# Mutating a minibinder against a bacterial DUF4397 domain-containing protein

The target was a bacterial DUF4397 domain-containing protein.

Target sequence: MSAEVSVANTIEITALAGGDESRVIKFTSGTTPAETVQGKPIIGNTAVTLDFGDIAAGSGYLLYLEALVGNVYVKLGVTSGTPVNTDSHLYILEGEGYTIPINPNATAMSGVRLVSDSATGQIKYILIGS

Starting minibinder: SEELLKRLVEKFIERFLAELGEELDPKEYSVKVNENREKAYKIFVSVLEEEGIDTSKYEKEIKSVVRFLIQMLIEKHAEYILKNQ

All structures and binding changes described here were computed, and none was measured in the laboratory.

## The contact faces of helices 2 and 3

The starting design served as the first template. E79D shortened a glutamate in binder helix 3 that only grazed target Pro101. The mutant was predicted to bind more weakly. Asp79 made no lasting contact, but so faint a lost touch hardly explained the result. Aspartate's poorer fit to helices may have contributed.

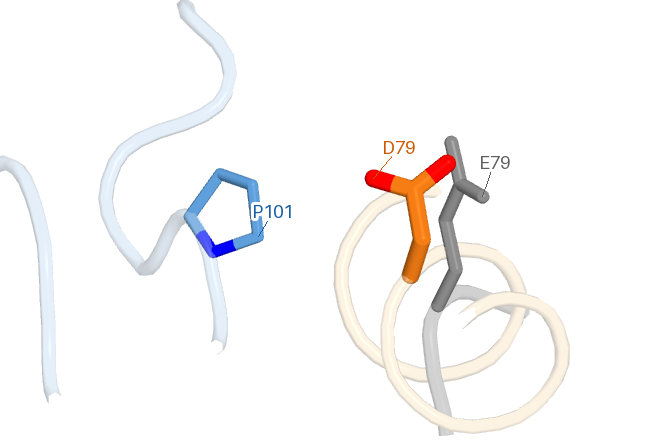
E79D beside target Pro101, with the old side chain in gray, the new one in orange and target residues in blue. Dashes in these pictures mark polar contacts in a single prediction; some don't hold up in repeat predictions, and the text doesn't count them.

V31M replaced a helix 2 valine that lay against target Asn85 and Tyr91. Predicted affinity fell. Met31 reached the same partners, so the longer, more flexible side chain may have fitted less neatly while gaining nothing.

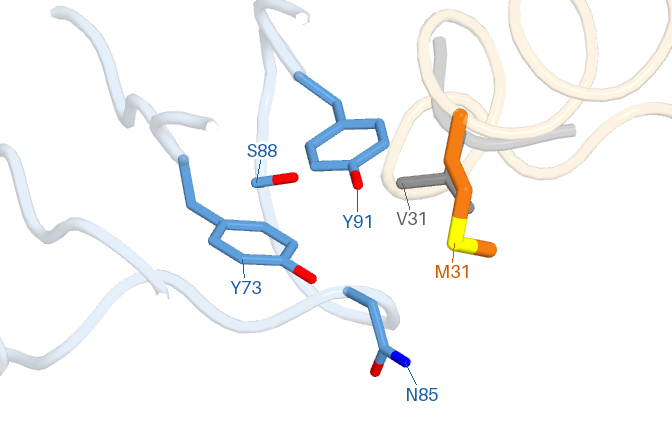
V31M with target Tyr73, Asn85, Ser88 and Tyr91.

L4Q+L5R+V31F+A78G changed two helix 1 leucines that had no stable target contact, along with Val31 and the helix 3 alanine nestled against target Leu90 and Ile100. This mutant scored far below the template, and its placement on the target was uncertain. Phenylalanine could have crowded the interface, glycine could have loosened helix 3, or the polar replacements could have disturbed the fold.

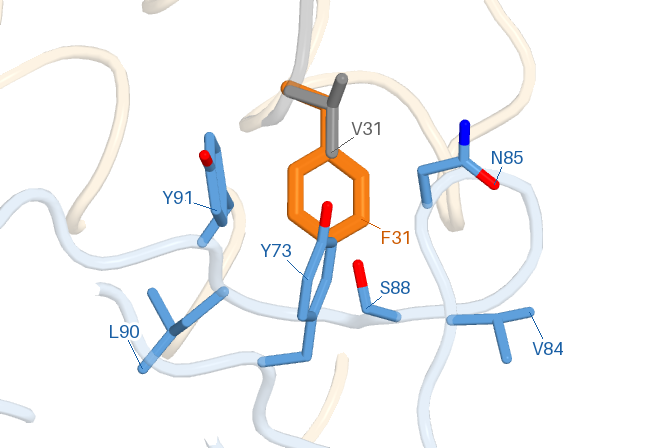
V31F overlaid on the template's pose, near target Asn85, Leu90 and Tyr91.

R37K altered a helix 2 arginine that rested on target Leu93, formed a salt bridge with Glu96 and hydrogen-bonded to Tyr98. Predicted affinity dropped steeply, and no reliable complex emerged. Because lysine kept the positive charge, the site probably depended on arginine's longer reach and its flat guanidinium group, which can serve several partners at once.

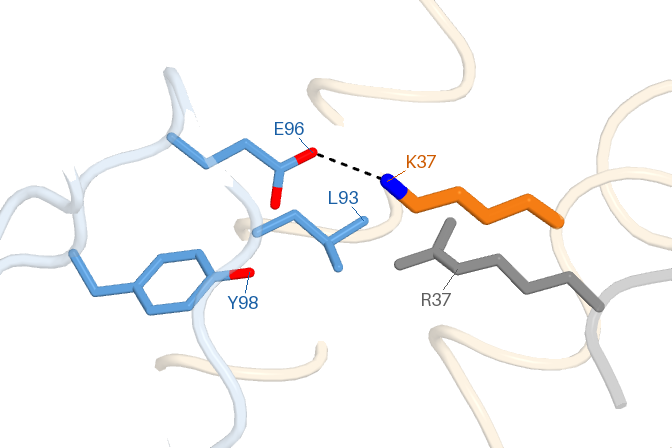
R37K with target Leu93, Glu96 and Tyr98.

K27N+A78F+I81N+Q85N changed Ala78 and three other contact residues. The binder's loop residue Lys27 lay against target Asp87 and paired backbones with Ser88, its Ile81 touched target His89, and its terminal Gln85 hydrogen-bonded to the backbone of target Leu76. The calculation strongly disfavored the mutant and could not dock it convincingly. A ring in place of alanine's methyl group was a plausible source of clashes, though no single mutation could be blamed.

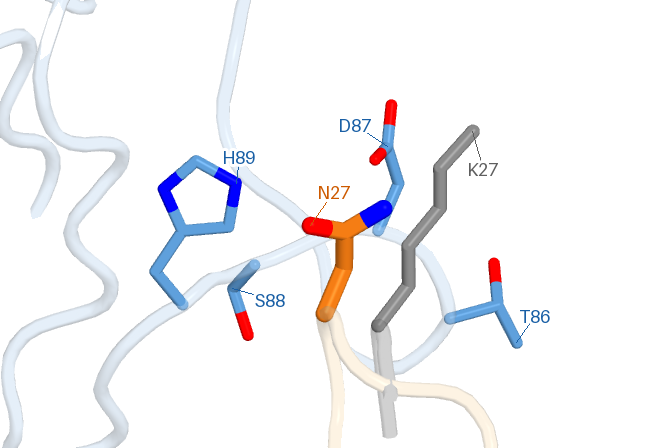
K27N overlaid on the template's pose, beside target Asp87, Ser88 and His89.

L82R replaced the leucine near the end of helix 3 that sat among target Leu76, Ile102 and Met109. The mutant was predicted to bind far more weakly, with no dependable binding mode. This hydrophobic patch probably offered nothing to repay the cost of stripping water from a charged group.

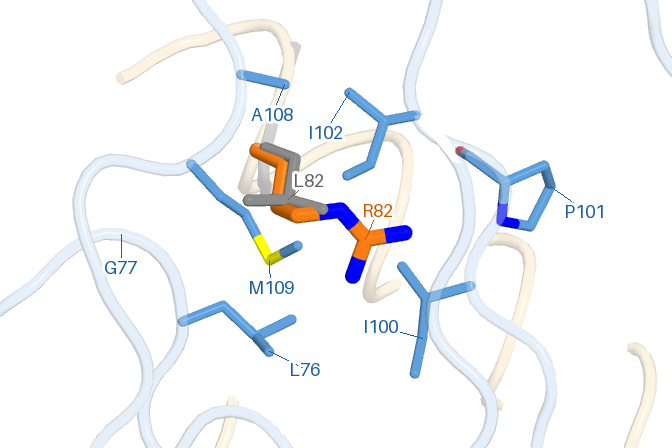
L82R overlaid on the template's pose, among target Leu76, Ile102 and Met109.

F68M exchanged a helix 3 phenylalanine that just brushed target Thr10. Predicted affinity was essentially unchanged, and the template was kept. Met68 made an equally faint contact with target Leu16, suggesting that the aromatic ring had contributed little.

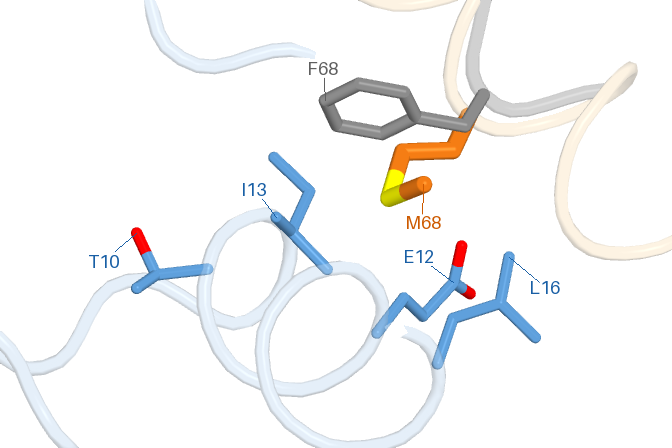
F68M with target Thr10, Glu12, Ile13 and Leu16.

## Helix 2 and the binder's loops

S30Q+N34K+R37K+I74N combined the lysine at position 37 with changes to three more contacts. Binder Ser30 and Asn34, in helix 2, both hydrogen-bonded to the backbone of target Tyr91 and leaned on that residue, also touching Leu90 and Leu93 respectively. Binder Ile74, in helix 3, lay against target Tyr98.

The mutant scored far below the template. Gln30 kept the backbone bond and reached target Leu93 and Tyr98, while Asn74 touched Tyr98 and bonded to the Gly97 backbone. Neither lysine held a contact, however, and the binder shifted, trading the contacts of Lys27 and Glu28 for new ones through Asp25 and Pro26. R37K had been damaging alone and could have accounted for much of the loss.

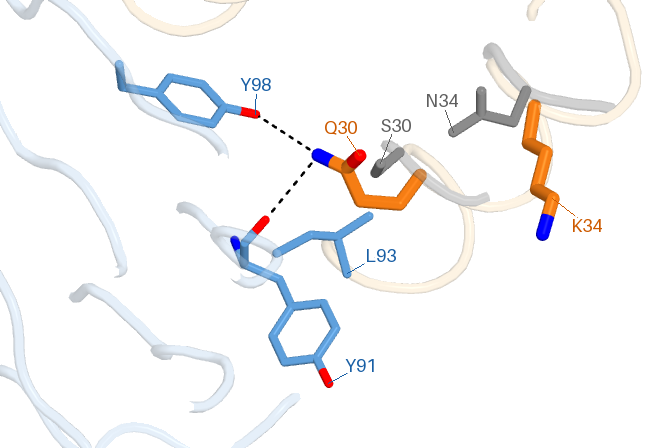
S30Q and N34K near target Tyr91, Leu93 and Tyr98, with the template overlaid on the mutant's pose.

E23D shortened a binder loop glutamate that had no persistent contact with the target. Predicted affinity rose, and the mutant became the template. Asp23 also stayed clear of the target, so its contacts offered no explanation. Aspartate often suits turns and may have steadied the loop leading to Lys27.

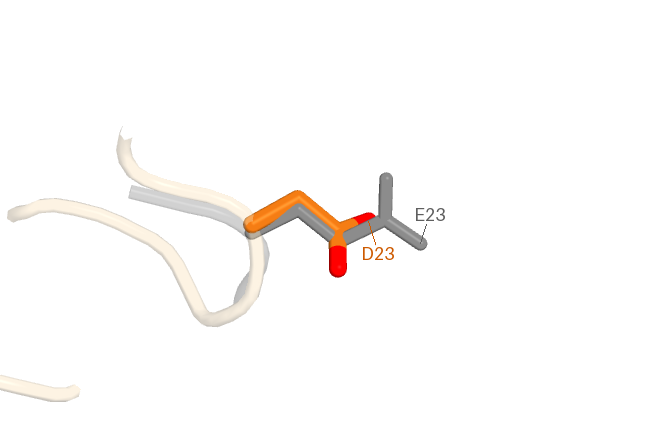
E23D with the earlier binder overlaid on the mutant's pose, and no target residue close enough to draw.

E28D+R37M+Y58V+L82I altered binder Glu28, a loop residue resting on target Thr86, and Tyr58, a loop residue without a regular target partner. It also replaced Arg37 at target Glu96 and Leu82 in the hydrophobic patch. The mutant was strongly disfavored by the calculation, which gave no trustworthy pose. Methionine could not form arginine's salt bridge, making it a likely contributor, while the effect of isoleucine's different branching remained unresolved.

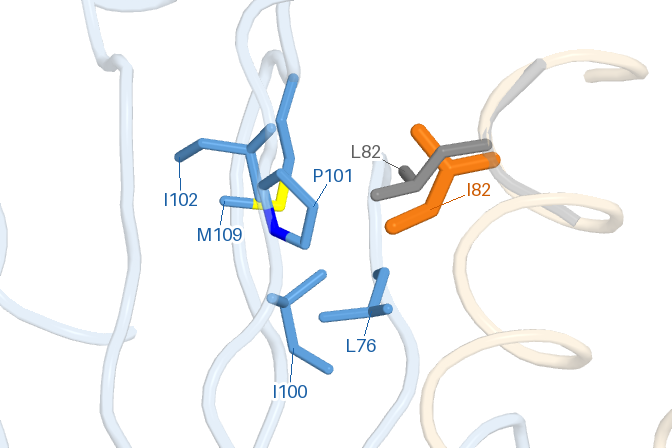
L82I overlaid on the template's pose, near target Leu76, Ile102 and Met109.

K27H+N34D+R37M+Q85D replaced binder residues that engaged target Asp87, Tyr91, Glu96 and Leu76 respectively. Much weaker binding was predicted, and the binder's position was again unclear. Together the mutations removed positive charges beside target carboxylates and added negative ones, which probably made the surfaces less complementary.

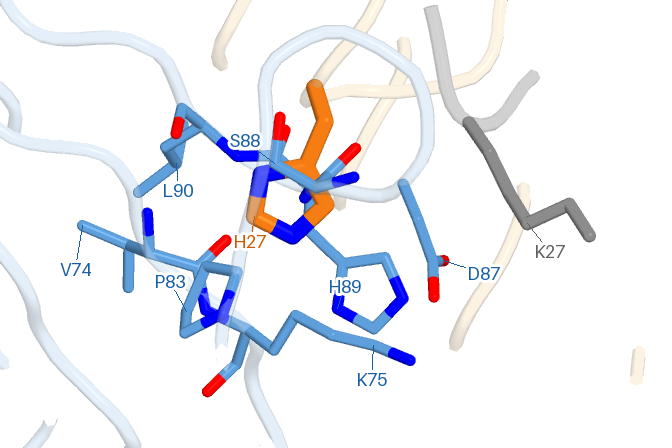
K27H overlaid on the template's pose, near target Asp87, Ser88 and His89.

## Around target Tyr98 and the interface margins

E75Q neutralized a helix 3 glutamate that, in this template, formed a salt bridge with target Arg23, lay against Tyr98 and Thr99, and hydrogen-bonded to the Thr99 backbone. The mutant scored about level with the template and was not adopted. Gln75 retained only the backbone bond. The pose shifted, bringing binder Gln71 against target Glu96 and binder Glu79 against target Pro101, while Arg37 lost its bond to Tyr98. The charge at position 75 therefore seemed dispensable.

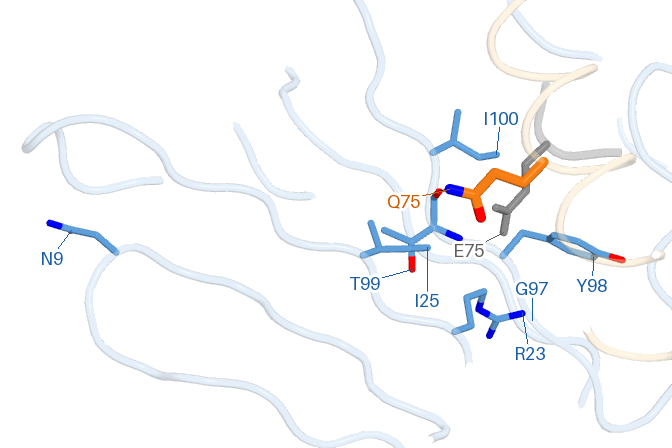
E75Q with target Arg23, Tyr98 and Thr99.

E75G removed the same side chain entirely, including the group that bonded to target Thr99. This mutant was predicted to bind more weakly. Gly75 only skimmed target Tyr98, and in the shifted pose binder Arg37 lost target Leu93 and Tyr98, and Ala78 lost Ile100, although Glu79 gained Pro101. The contrast with glutamine suggested that the bond to Thr99 mattered, though glycine may also have weakened the helix.

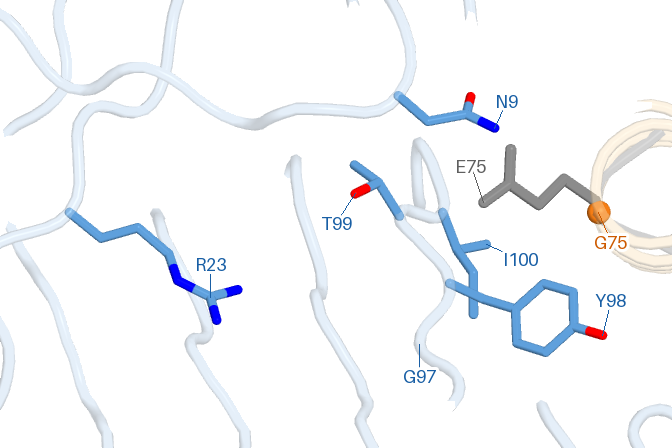
E75G with target Arg23, Tyr98, Thr99 and Ile100.

Y58L replaced the binder loop tyrosine that had no lasting target contact. Predicted affinity held steady, and the template stayed. Leu58 did not engage the target either, and although a shift in pose brought binder Glu79 against target Pro101, the position appeared to tolerate the exchange.

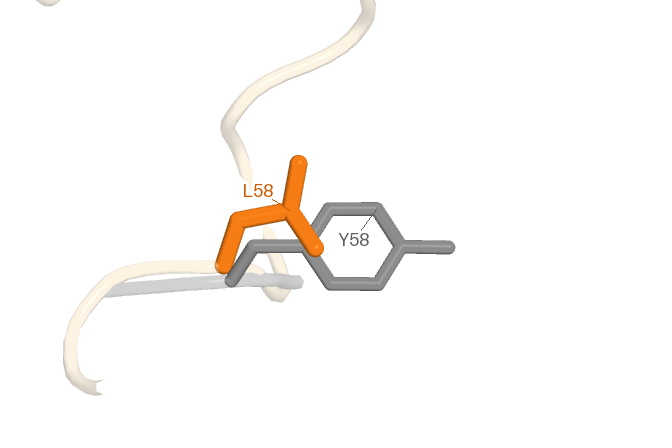
Y58L with the template overlaid on the mutant's pose, and no target residue near enough to draw.

L5N+E28D+F68Q+I74Q made three hydrophobic binder residues polar and shortened Glu28 at target Thr86. In the template, Leu5 grazed target Ile13, Phe68 lay against Ile11 and Ile74 rested on Tyr98.

The mutant was predicted to bind more tightly and became the template. Gln68 contacted target Glu12 and hydrogen-bonded to its backbone, and Gln74 stayed against Tyr98. Asn5 made no stable contact, and Asp28 only brushed target Asn85, Thr86 and Ser88. As the pose shifted, binder Lys27 gained a backbone bond to target Asp87 and Arg37 lost its bond to Tyr98. The new hydrogen bonds may have helped, but the gain could not be assigned to one mutation.

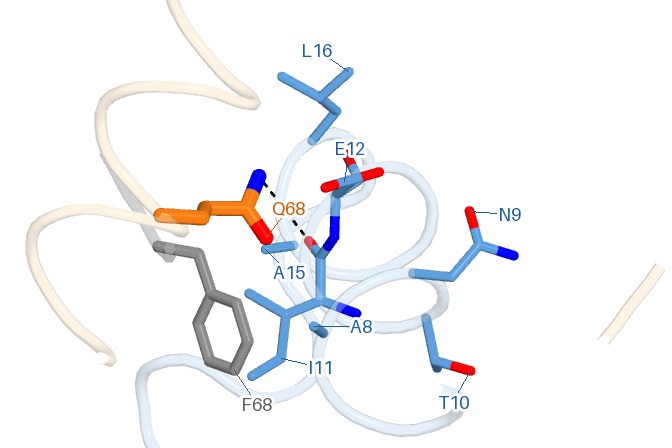
F68Q with target Thr10, Ile11, Glu12 and Leu16.

## The end of helix 3 and the loop facing target Thr86

V31E+E79I+I81R+K83R changed binder Val31, at target Asn85 and Tyr91, and three helix 3 residues. Of these, Glu79 lay against target Pro101, Ile81 against His89, and Lys83 against Pro104, with a hydrogen bond from its backbone to target Asn105. Predicted affinity fell sharply, and no credible pose was found. Placing charges at the formerly hydrophobic positions 31 and 81 was a possible cause.

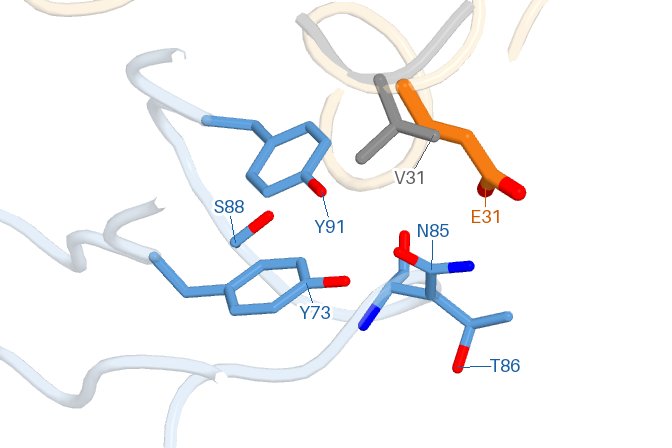
V31E overlaid on the template's pose, near target Asn85, Ser88 and Tyr91.

E75Y put an aromatic ring where the binder's glutamate lay against target Tyr98 and Thr99 and bonded to the Thr99 backbone. The mutant scored far below the template and could not be placed reliably. Tyrosine was probably too bulky to make the bond that both glutamate and glutamine had managed.

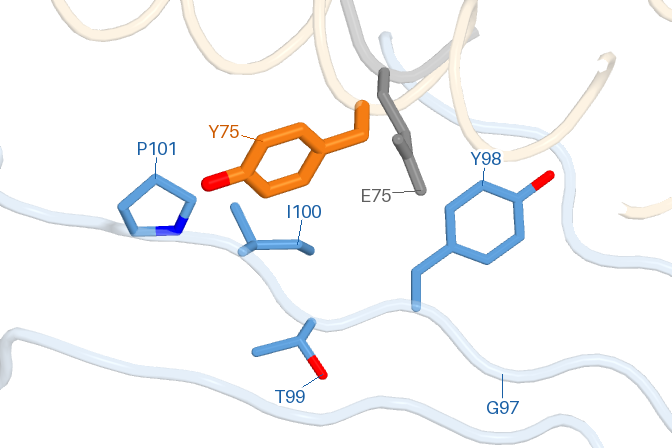
E75Y with target Gly97, Tyr98, Thr99 and Ile100.

K83A trimmed the binder lysine that touched target Pro104 and bonded through its backbone to Asn105. The calculation disfavored it heavily, leaving the complex ill-defined. Those contacts explained little, since alanine could make the same backbone bond and the starting design had bound in the model without them. Lysine may have served the binder's own helix or charge balance.

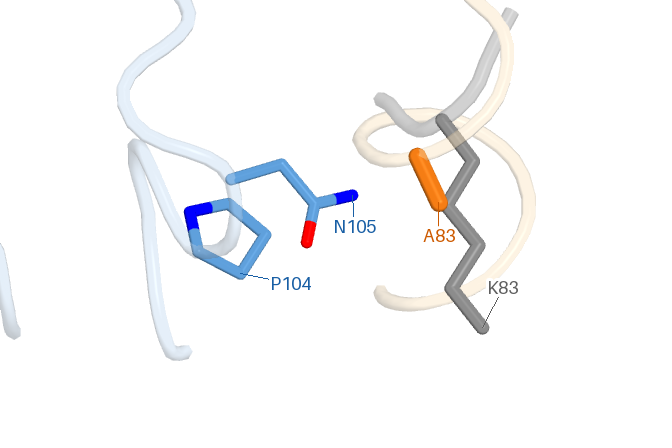
K83A with target Pro104 and Asn105.

D28E restored the original glutamate in the binder loop, where aspartate had only brushed target Asn85, Thr86 and Ser88. Predicted affinity rose, and the mutation was kept. Glu28 settled against Thr86 again, probably thanks to its extra methylene group. In the shifted pose binder Leu82 gained target Thr107, Leu82 and Lys83 both left Pro104, and Lys27 lost its backbone bond to Asp87. The earlier combination had thus apparently gained in spite of E28D.

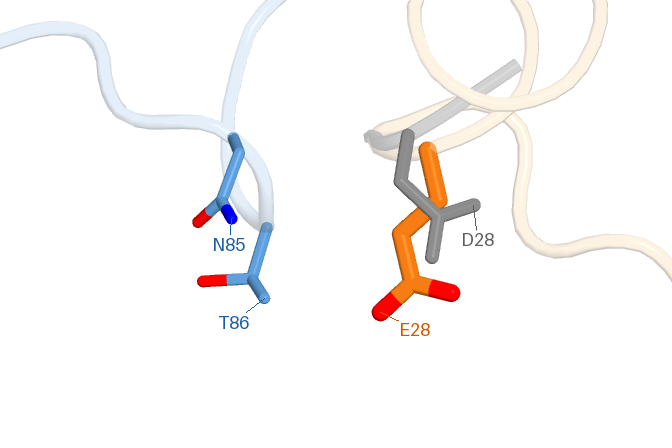
D28E with target Asn85 and Thr86.

## What the target wants from a binder

That last mutant was the best design overall. It differed from the start by L5N+E23D+F68Q+I74Q and was predicted, with a confidently modelled interface, to bind far more tightly.

Final minibinder: SEELNKRLVEKFIERFLAELGEDLDPKEYSVKVNENREKAYKIFVSVLEEEGIDTSKYEKEIKSVVRQLIQMLQEKHAEYILKNQ

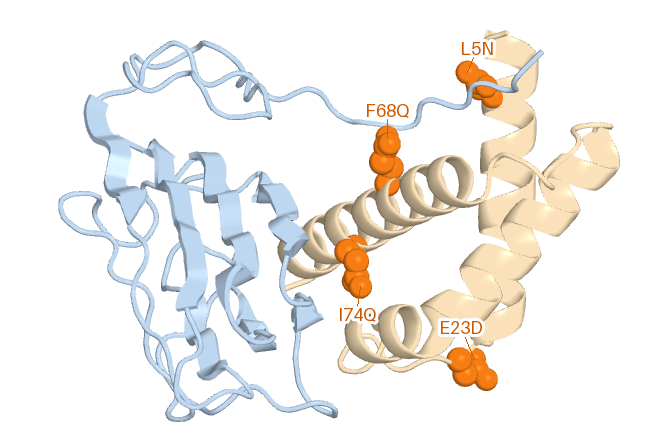
The final complex, with the target in pale blue, the binder in pale orange and side chains that differ from the start as orange spheres.

The predictions favored helices 2 and 3 lying across the target strands that carry Leu90, Tyr91 and Tyr98. The clearest preferences were arginine at binder position 37, facing target Leu93 and Glu96, and leucine at 82, against target Leu76 and Ile102. Position 75 suited glutamate or glutamine, either of which could bond to the target's Thr99 backbone. Valine was preferred to methionine at 31, and glutamate to aspartate at both 28 and 79.

Binder Lys27, Ser30, Asn34 and Gln85 bonded to the target backbone, Arg67 paired with target Glu96, Gln71 lay against Tyr98, and Ala78 and Ile81 supplied nonpolar contacts. None of these was changed alone, so their requirements remained less certain. The gains came instead with Asp23 in the binder loop and with polar residues at 5, 68 and 74, the latter tested only as a group.

The calculations argued against lysine at 37, arginine at 82, glycine or tyrosine at 75, alanine at 83, and replacing several central contacts at once.